Side-chain swaps in a minibinder for ZraP

The target is the signaling pathway modulator ZraP from Pseudomonas.

Target sequence: MNKSRLLAGALLLSLAANVFLGSWLLTRSAHHSGFAQMQGDPGGPRLKHLMGRMQKLPDEQRQQIREKMRELAPQMQALVKASREQRQAIEQLMQAPQLDTGQLQAAFAGQREIQEKMQDLRQQMLIGIAGTLTPEQRVQLFQGKAR

Starting binder: SPLEQILEFARNSQDPEMFQFYAWPKVKDKELAKKVLKALEEALEEAEEEDDEDSEERKEFLREAIEFLKFMVELLED

This is the structural model for those sequences.
């Protein structure tokens, strides 16, 4: 029995009637924006502190990380532009004199796909950063309080 | 240019953390960080003159991006 496929199907089928899943999707979008899941420190966003700590790395490592992240920049730019265009399309569909619920459902699905690709790209960047570091540097830079 | 690329990304983004991932590898010195910061502050001023719900979301993004750039200016060497 493939429970993961059945659960995924059930979650998708219940989205239209389930306010809880709608709330979960909004929360998931916040989690996709970075280190929300890794935040154990109530004092601030971990990503800003990570970028500041990376600035203090030795020059050669820092430049190596910069180059890896810059290689992904065109994909980031394309995804953020696609996201804006999809938000504009959803706005236009919502404002149309006649509501096309089929097109609106497709547009929301498209936005979810873009957000998943952005999450994958964030993870790809984090993996690329981690791959250039020593174990001690990884502990220092990715310190999070698991609580 | 790096400046124009960063500002174009900022115009399209509502995600401050993705902006930080994009901008950090491109902002190599304090001079560039200050130019980006100035442009973002001007954009926030323009957004503050508009009074609608879309401008509130834009203003929140800009405030967080500005905070990040201020942090980078303090860390970068001349």

All structures and binding outcomes here are computed predictions, with no experiment behind them.

1. The first mutant makes two swaps in the binder, Asn12Leu and Glu53Phe. Asn12, in helix 1, touches the target's Val80 and Lys81 and hydrogen-bonds to Arg84, while Glu53, in helix 4, has no steady partner. The pair is expected to enhance affinity, and both swaps are carried forward. Leu12 gives up that hydrogen bond but still lies against Val80 and Arg84, and Phe53 makes no lasting contact. Leucine may suit the nonpolar valine better, although neither swap is tested alone.

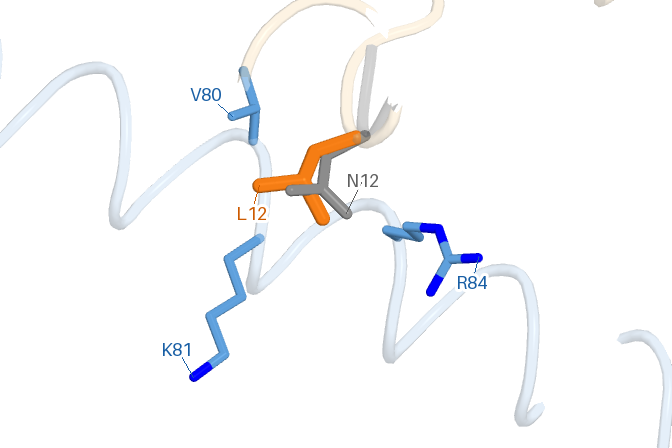
Asn12Leu beside the target's Val80, Lys81 and Arg84, with the old side chain gray, the new one orange and target residues blue. Only one of the repeated predictions is pictured each time, with dashes for its possible hydrogen bonds; the text counts only contacts that most of the models share.

2. Next come Glu8Ile, Phe9Trp and Lys28Met. In helix 1, Glu8 grazes the target's Gln77, and Phe9 rests on its Met76, Gln77 and Val80. Lys28, in a loop, sits near the target's similarly charged Arg70. Compared with the best design so far, this mutant is expected to reduce affinity sharply. No reliable complex emerges, so it is only a guess that tryptophan is too large here.

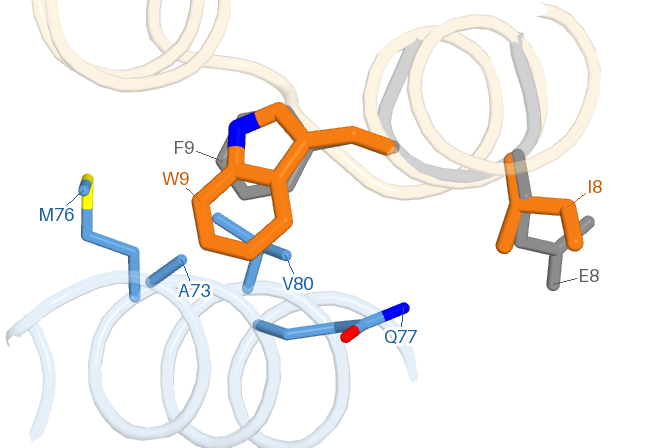
Phe9Trp and Glu8Ile, overlaid on the earlier pose, near the target's Met76, Gln77 and Val80.

3. This mutant combines Phe21Gly, Pro25Tyr and Phe68Glu. In helix 2, Phe21 nestles among the target's Leu47, Met51, Met69, Arg122, Met125 and Leu126, and Pro25 meets its Arg66, Met69 and Arg70. Phe68, in helix 4, also touches target Met51. A large reduction in affinity is expected. The binder shifts, with Tyr25 still against the target but Gly21 and Glu68 hardly reaching it. Removing two rings from a methionine-rich surface probably costs hydrophobic packing.

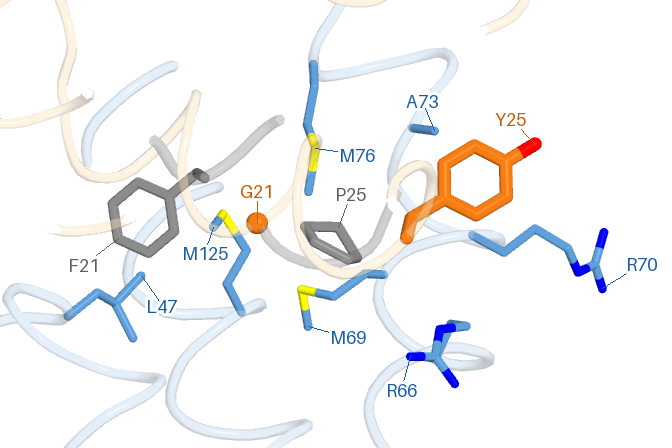
Phe21Gly and Pro25Tyr with the target's Leu47, Met69, Arg70 and Met125.

4. Gln20Glu and Trp24Tyr both alter helix 2. Gln20 touches target Leu47, while Trp24 spans the target's Met51, Met54, Arg62, Ile65, Arg66 and Met69, hydrogen-bonding to Gln55 and the Met51 backbone. Predicted affinity is essentially unchanged, and neither swap is kept. Glu20 gains a salt bridge to target Arg46 and hydrogen bonds to the neighboring backbone, while the smaller Tyr24 loses both of those tryptophan hydrogen bonds. Gains and losses may cancel.

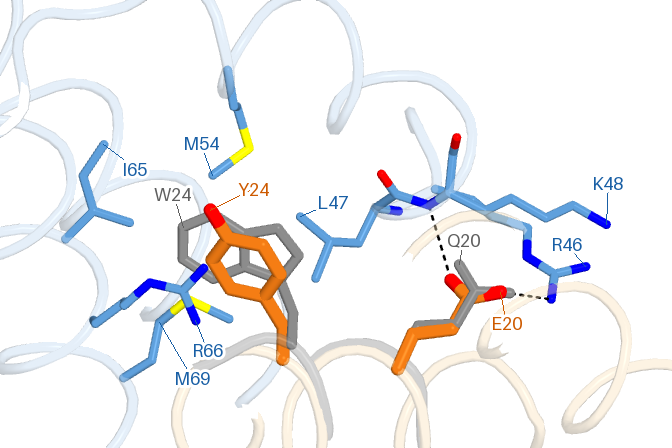
Trp24Tyr and Gln20Glu among the target's Arg46, Leu47, Met54 and Arg66.

5. Pro25Ala is paired with Leu75Asn. Pro25 sits against the target's Arg66, Met69 and Arg70, and Leu75, in helix 4, covers its Gly52. These swaps are expected to reduce affinity greatly. Ala25 keeps a backbone hydrogen bond to Arg70 but packs only against Met69, and Asn75 has no stable contact. Thinner nonpolar packing at both sites is a plausible cause.

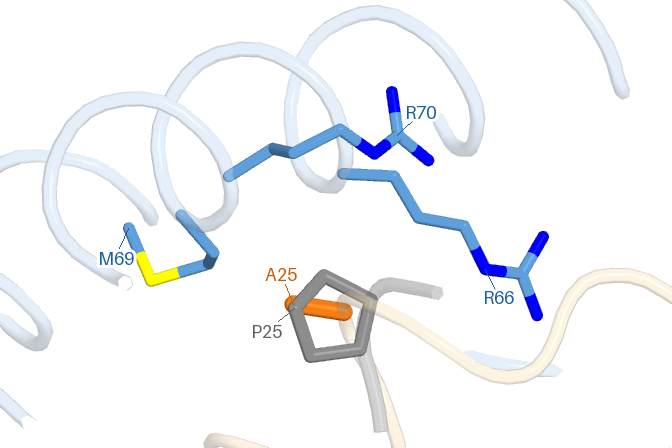
Pro25Ala facing the target's Arg66, Met69 and Arg70.

6. The swaps here are Phe9Leu, Glu57Thr and Glu64Met. Phe9 lies on the target's Met76, Gln77 and Val80, whereas the two helix 4 glutamates lack steady partners. Expected affinity falls steeply, and the binder cannot be placed with confidence. Leucine may not replace the ring's broad face, though the other swaps could also matter.

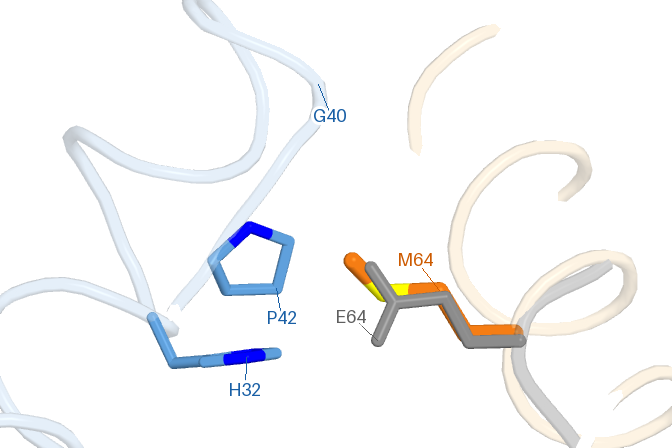
Glu64Met, overlaid on the earlier pose, near the target's His32, Gly40 and Pro42.

7. Glu60Arg and Glu67Arg reverse two charges on helix 4. Glu60 has no regular contact, and Glu67 only brushes target Lys48. The mutant is expected to leave affinity about where it is, and is set aside. The arginines engage no more than the glutamates did, which suggests that charge matters little at these peripheral positions.

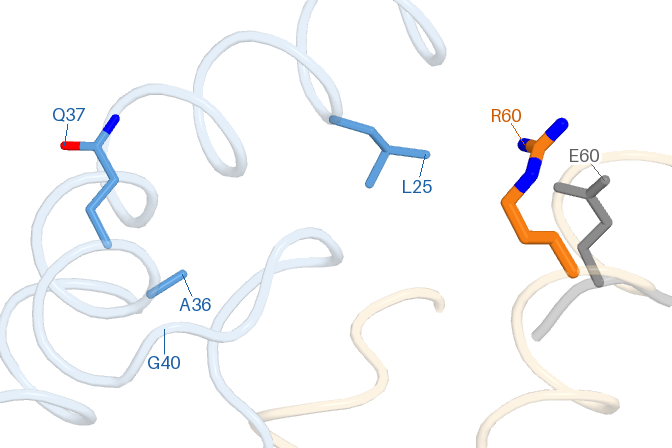
Glu60Arg with the target's Leu25, Ala36, Gln37 and Gly40.

8. Phe21Asp and Tyr22Trp change neighbors in helix 2. Phe21 occupies the target's patch of leucines and methionines, and Tyr22 leans on its Ala73 and Met76. Together they are expected to reduce affinity severely. No dependable binding pose is found. Burying a charged aspartate in nonpolar surroundings is likely costly, and tryptophan may fit poorly next door.

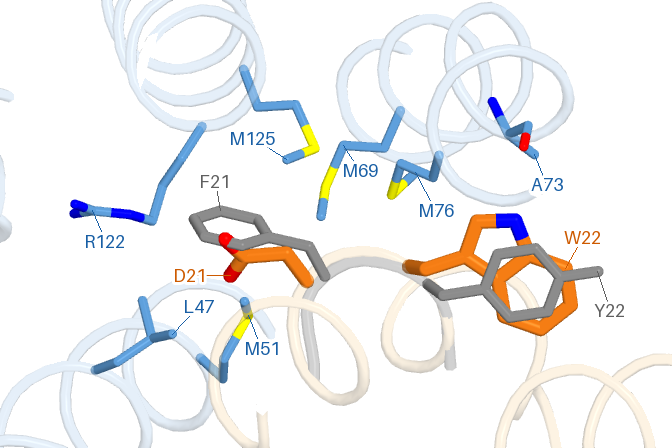
Phe21Asp and Tyr22Trp, overlaid on the earlier pose, by the target's Met51, Met69, Ala73 and Met76.

9. Three binder loop residues change in Gln14Met, Asp15Leu and Leu76Ala. Gln14 contacts target Arg87, Asp15 skims target Met118, and Leu76 rests on target Gln55. The prediction is a large reduction in affinity. With no trustworthy complex, the contacts do not explain why.

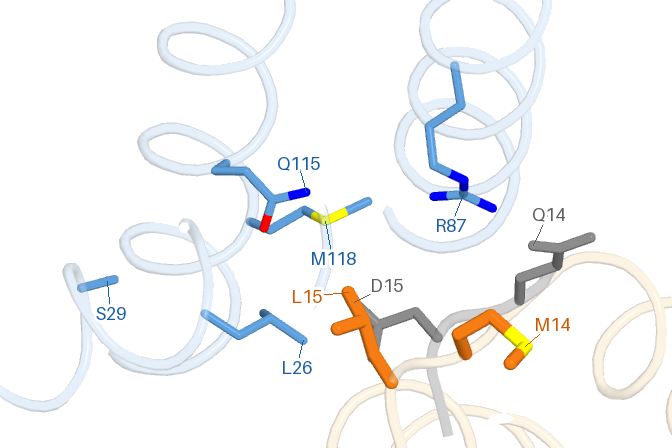
Asp15Leu and Gln14Met near the target's Arg87, Gln115 and Met118.

10. Phe9Ile, Glu57Ile and Phe68Ile introduce three isoleucines. Phe9 touches the target's Met76, Gln77 and Val80, Phe68 touches its Met51, and Glu57 has no consistent partner. This combination is expected to reduce affinity markedly, and its placement is uncertain. Isoleucine is hydrophobic, but its short, branched shape may not cover what a flat ring does.

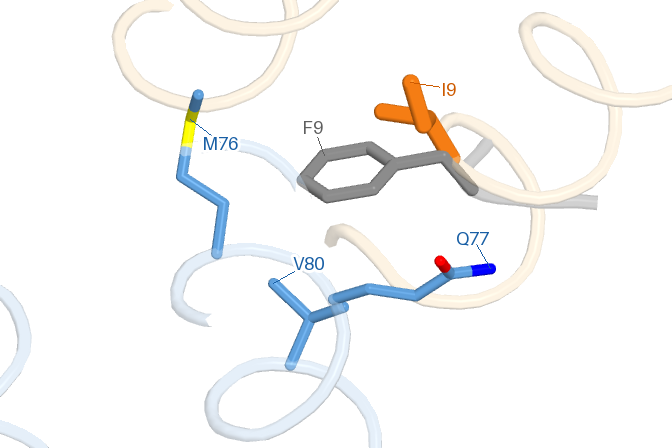
Phe9Ile, overlaid on the earlier pose, against the target's Met76, Gln77 and Val80.

11. This mutant carries Phe9Asp, Glu17Ala and Phe68Trp. Glu17, in helix 2, touches target Leu47 and forms a salt bridge with target Arg122. Phe9 and Phe68 lie by the target's Val80 and Met51, respectively. Much lower affinity is expected, with no convincing pose. A charge on a largely nonpolar patch, the missing salt bridge and the bulkier ring could each contribute.

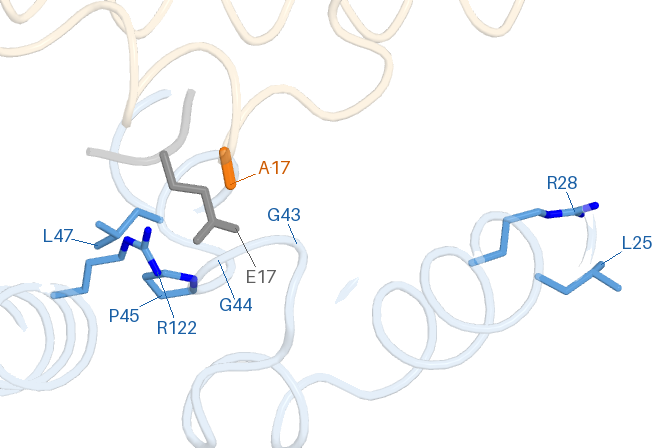
Glu17Ala beside the target's Gly43, Leu47 and Arg122.

12. Tyr22His, Lys28Leu and Phe71Val arrive together. Tyr22 meets the target's Ala73 and Met76, Lys28 is near its Arg70, and Phe71, in helix 4, covers its Lys48 and Gly52. The set is expected to reduce affinity substantially. New contacts cannot be assigned reliably, but smaller side chains at binder positions 22 and 71 may leave gaps.

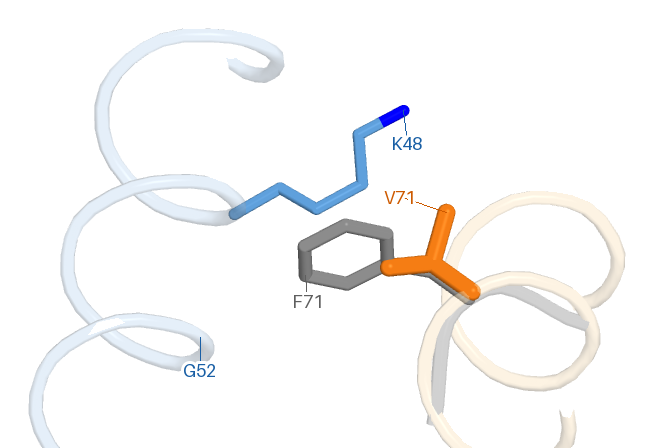
Phe71Val, overlaid on the earlier pose, by the target's Lys48 and Gly52.

13. Gln20Asn and Tyr22Val shorten two helix 2 side chains. Gln20 reaches the target's Leu47, and Tyr22 its Ala73 and Met76. Predicted affinity drops far below that of the best design so far, and no clear pose results. All three mutants lacking Tyr22 fare poorly, hinting that its shape matters, although each has other swaps.

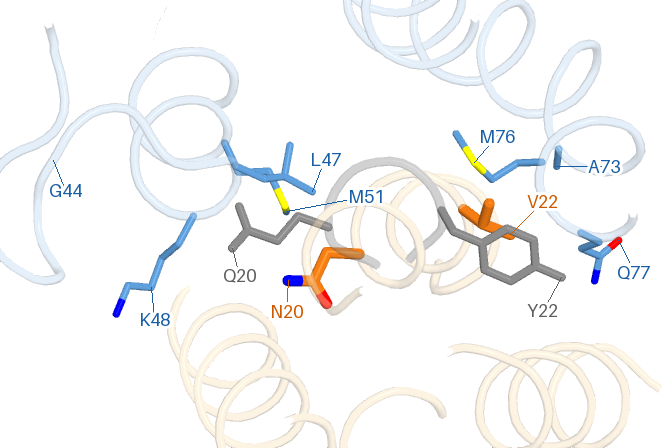
Tyr22Val and Gln20Asn with the target's Leu47, Ala73 and Met76.

14. Now the swaps are Arg11Phe, Phe21Tyr and Glu60His. Arg11, in helix 1, lies near the target's positive Arg84, Phe21 sits in its hydrophobic patch, and Glu60 has no steady contact. They are expected to reduce affinity strongly. The complex is too uncertain to inspect, but tyrosine's hydroxyl might be buried without a hydrogen-bond partner.

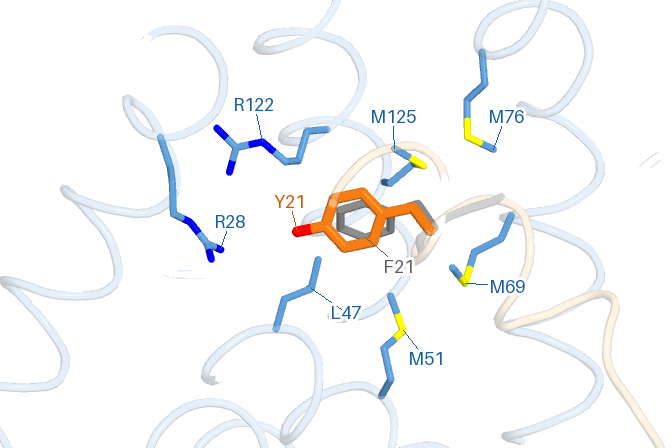
Phe21Tyr, overlaid on the earlier pose, among the target's Leu47, Met51, Met69 and Met125.

15. Phe9Leu is combined with Arg11Met and Glu17His. Phe9 covers the target's Met76, Gln77 and Val80, Arg11 neighbors its Arg84, and Glu17 pairs with its Arg122. A major loss of affinity is expected, and the binder finds no well-defined position. Losing the ring and the salt bridge may be responsible, as in mutant 11.

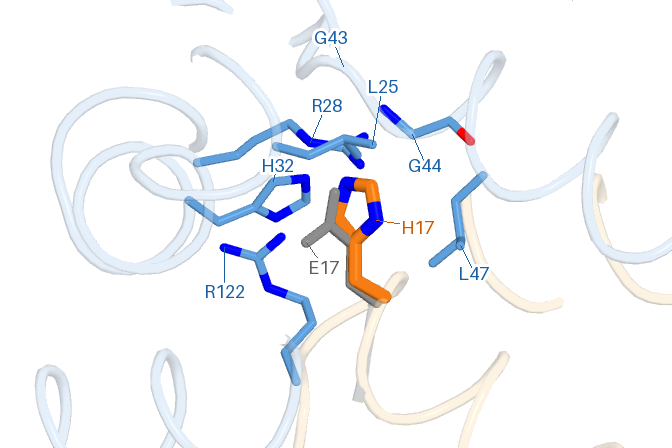
Glu17His, overlaid on the earlier pose, near the target's Gly43, Leu47 and Arg122.

16. This mutant brings Phe21Met, Lys28Glu and Phe71Leu. Phe21 lies among the target's leucines and methionines, Lys28 faces its Arg70, and Phe71 rests on its Lys48 and Gly52. The swaps are expected to enhance affinity, and all three are kept. Met21 retains the target's Leu47, Met51, Arg122 and Met125, trading Met69 and Leu126 for Met76 and Leu121. Glu28 touches target Arg66 and forms a salt bridge with Arg70, while Leu71 stays on Lys48. Turning repulsion into attraction probably helps, and flexible methionine may supply the wholly nonpolar bulk that glycine, aspartate and tyrosine do not. Their separate contributions are unknown.

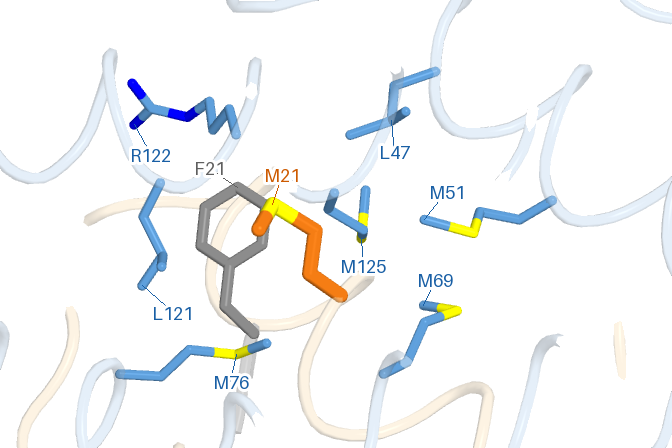
Phe21Met surrounded by the target's Leu47, Met51, Met76, Leu121 and Met125.

The best design overall is mutant 16, which carries Asn12Leu, Phe21Met, Lys28Glu, Glu53Phe and Phe71Leu. Together these are expected to enhance affinity greatly over the starting binder.

Final binder: SPLEQILEFARLSQDPEMFQMYAWPKVEDKELAKKVLKALEEALEEAEEEDDFDSEERKEFLREAIEFLKLMVELLED

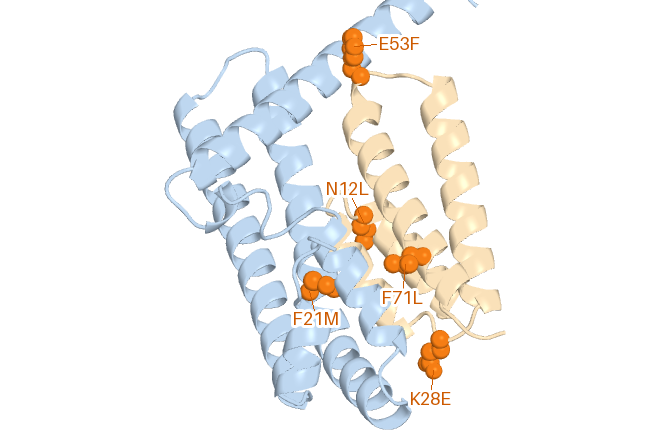
The whole final complex, with the target pale blue, the binder pale orange and side chains that differ from the start as orange spheres.

For this target, the predictions favor a binder that lays nonpolar side chains along ZraP's methionine-rich helices. On the binder, that means Phe9 and Tyr22 around target Met76, leucine at 12 against target Val80, and methionine or phenylalanine at 21. The binder's Trp24 adds broad packing and hydrogen bonds, supported by Pro25, Phe68 and Leu75, while leucine suffices at 71. Around this core, glutamates at binder positions 17 and 28 complement the target's Arg122 and Arg70.

The predictions disfavor mutants that replace the binder's Phe9, Tyr22, Pro25 or Phe68, remove the charge at 17, or put a tiny, charged or hydroxyl-bearing residue at 21. Because every mutant combines swaps, these preferences are inferences about each position.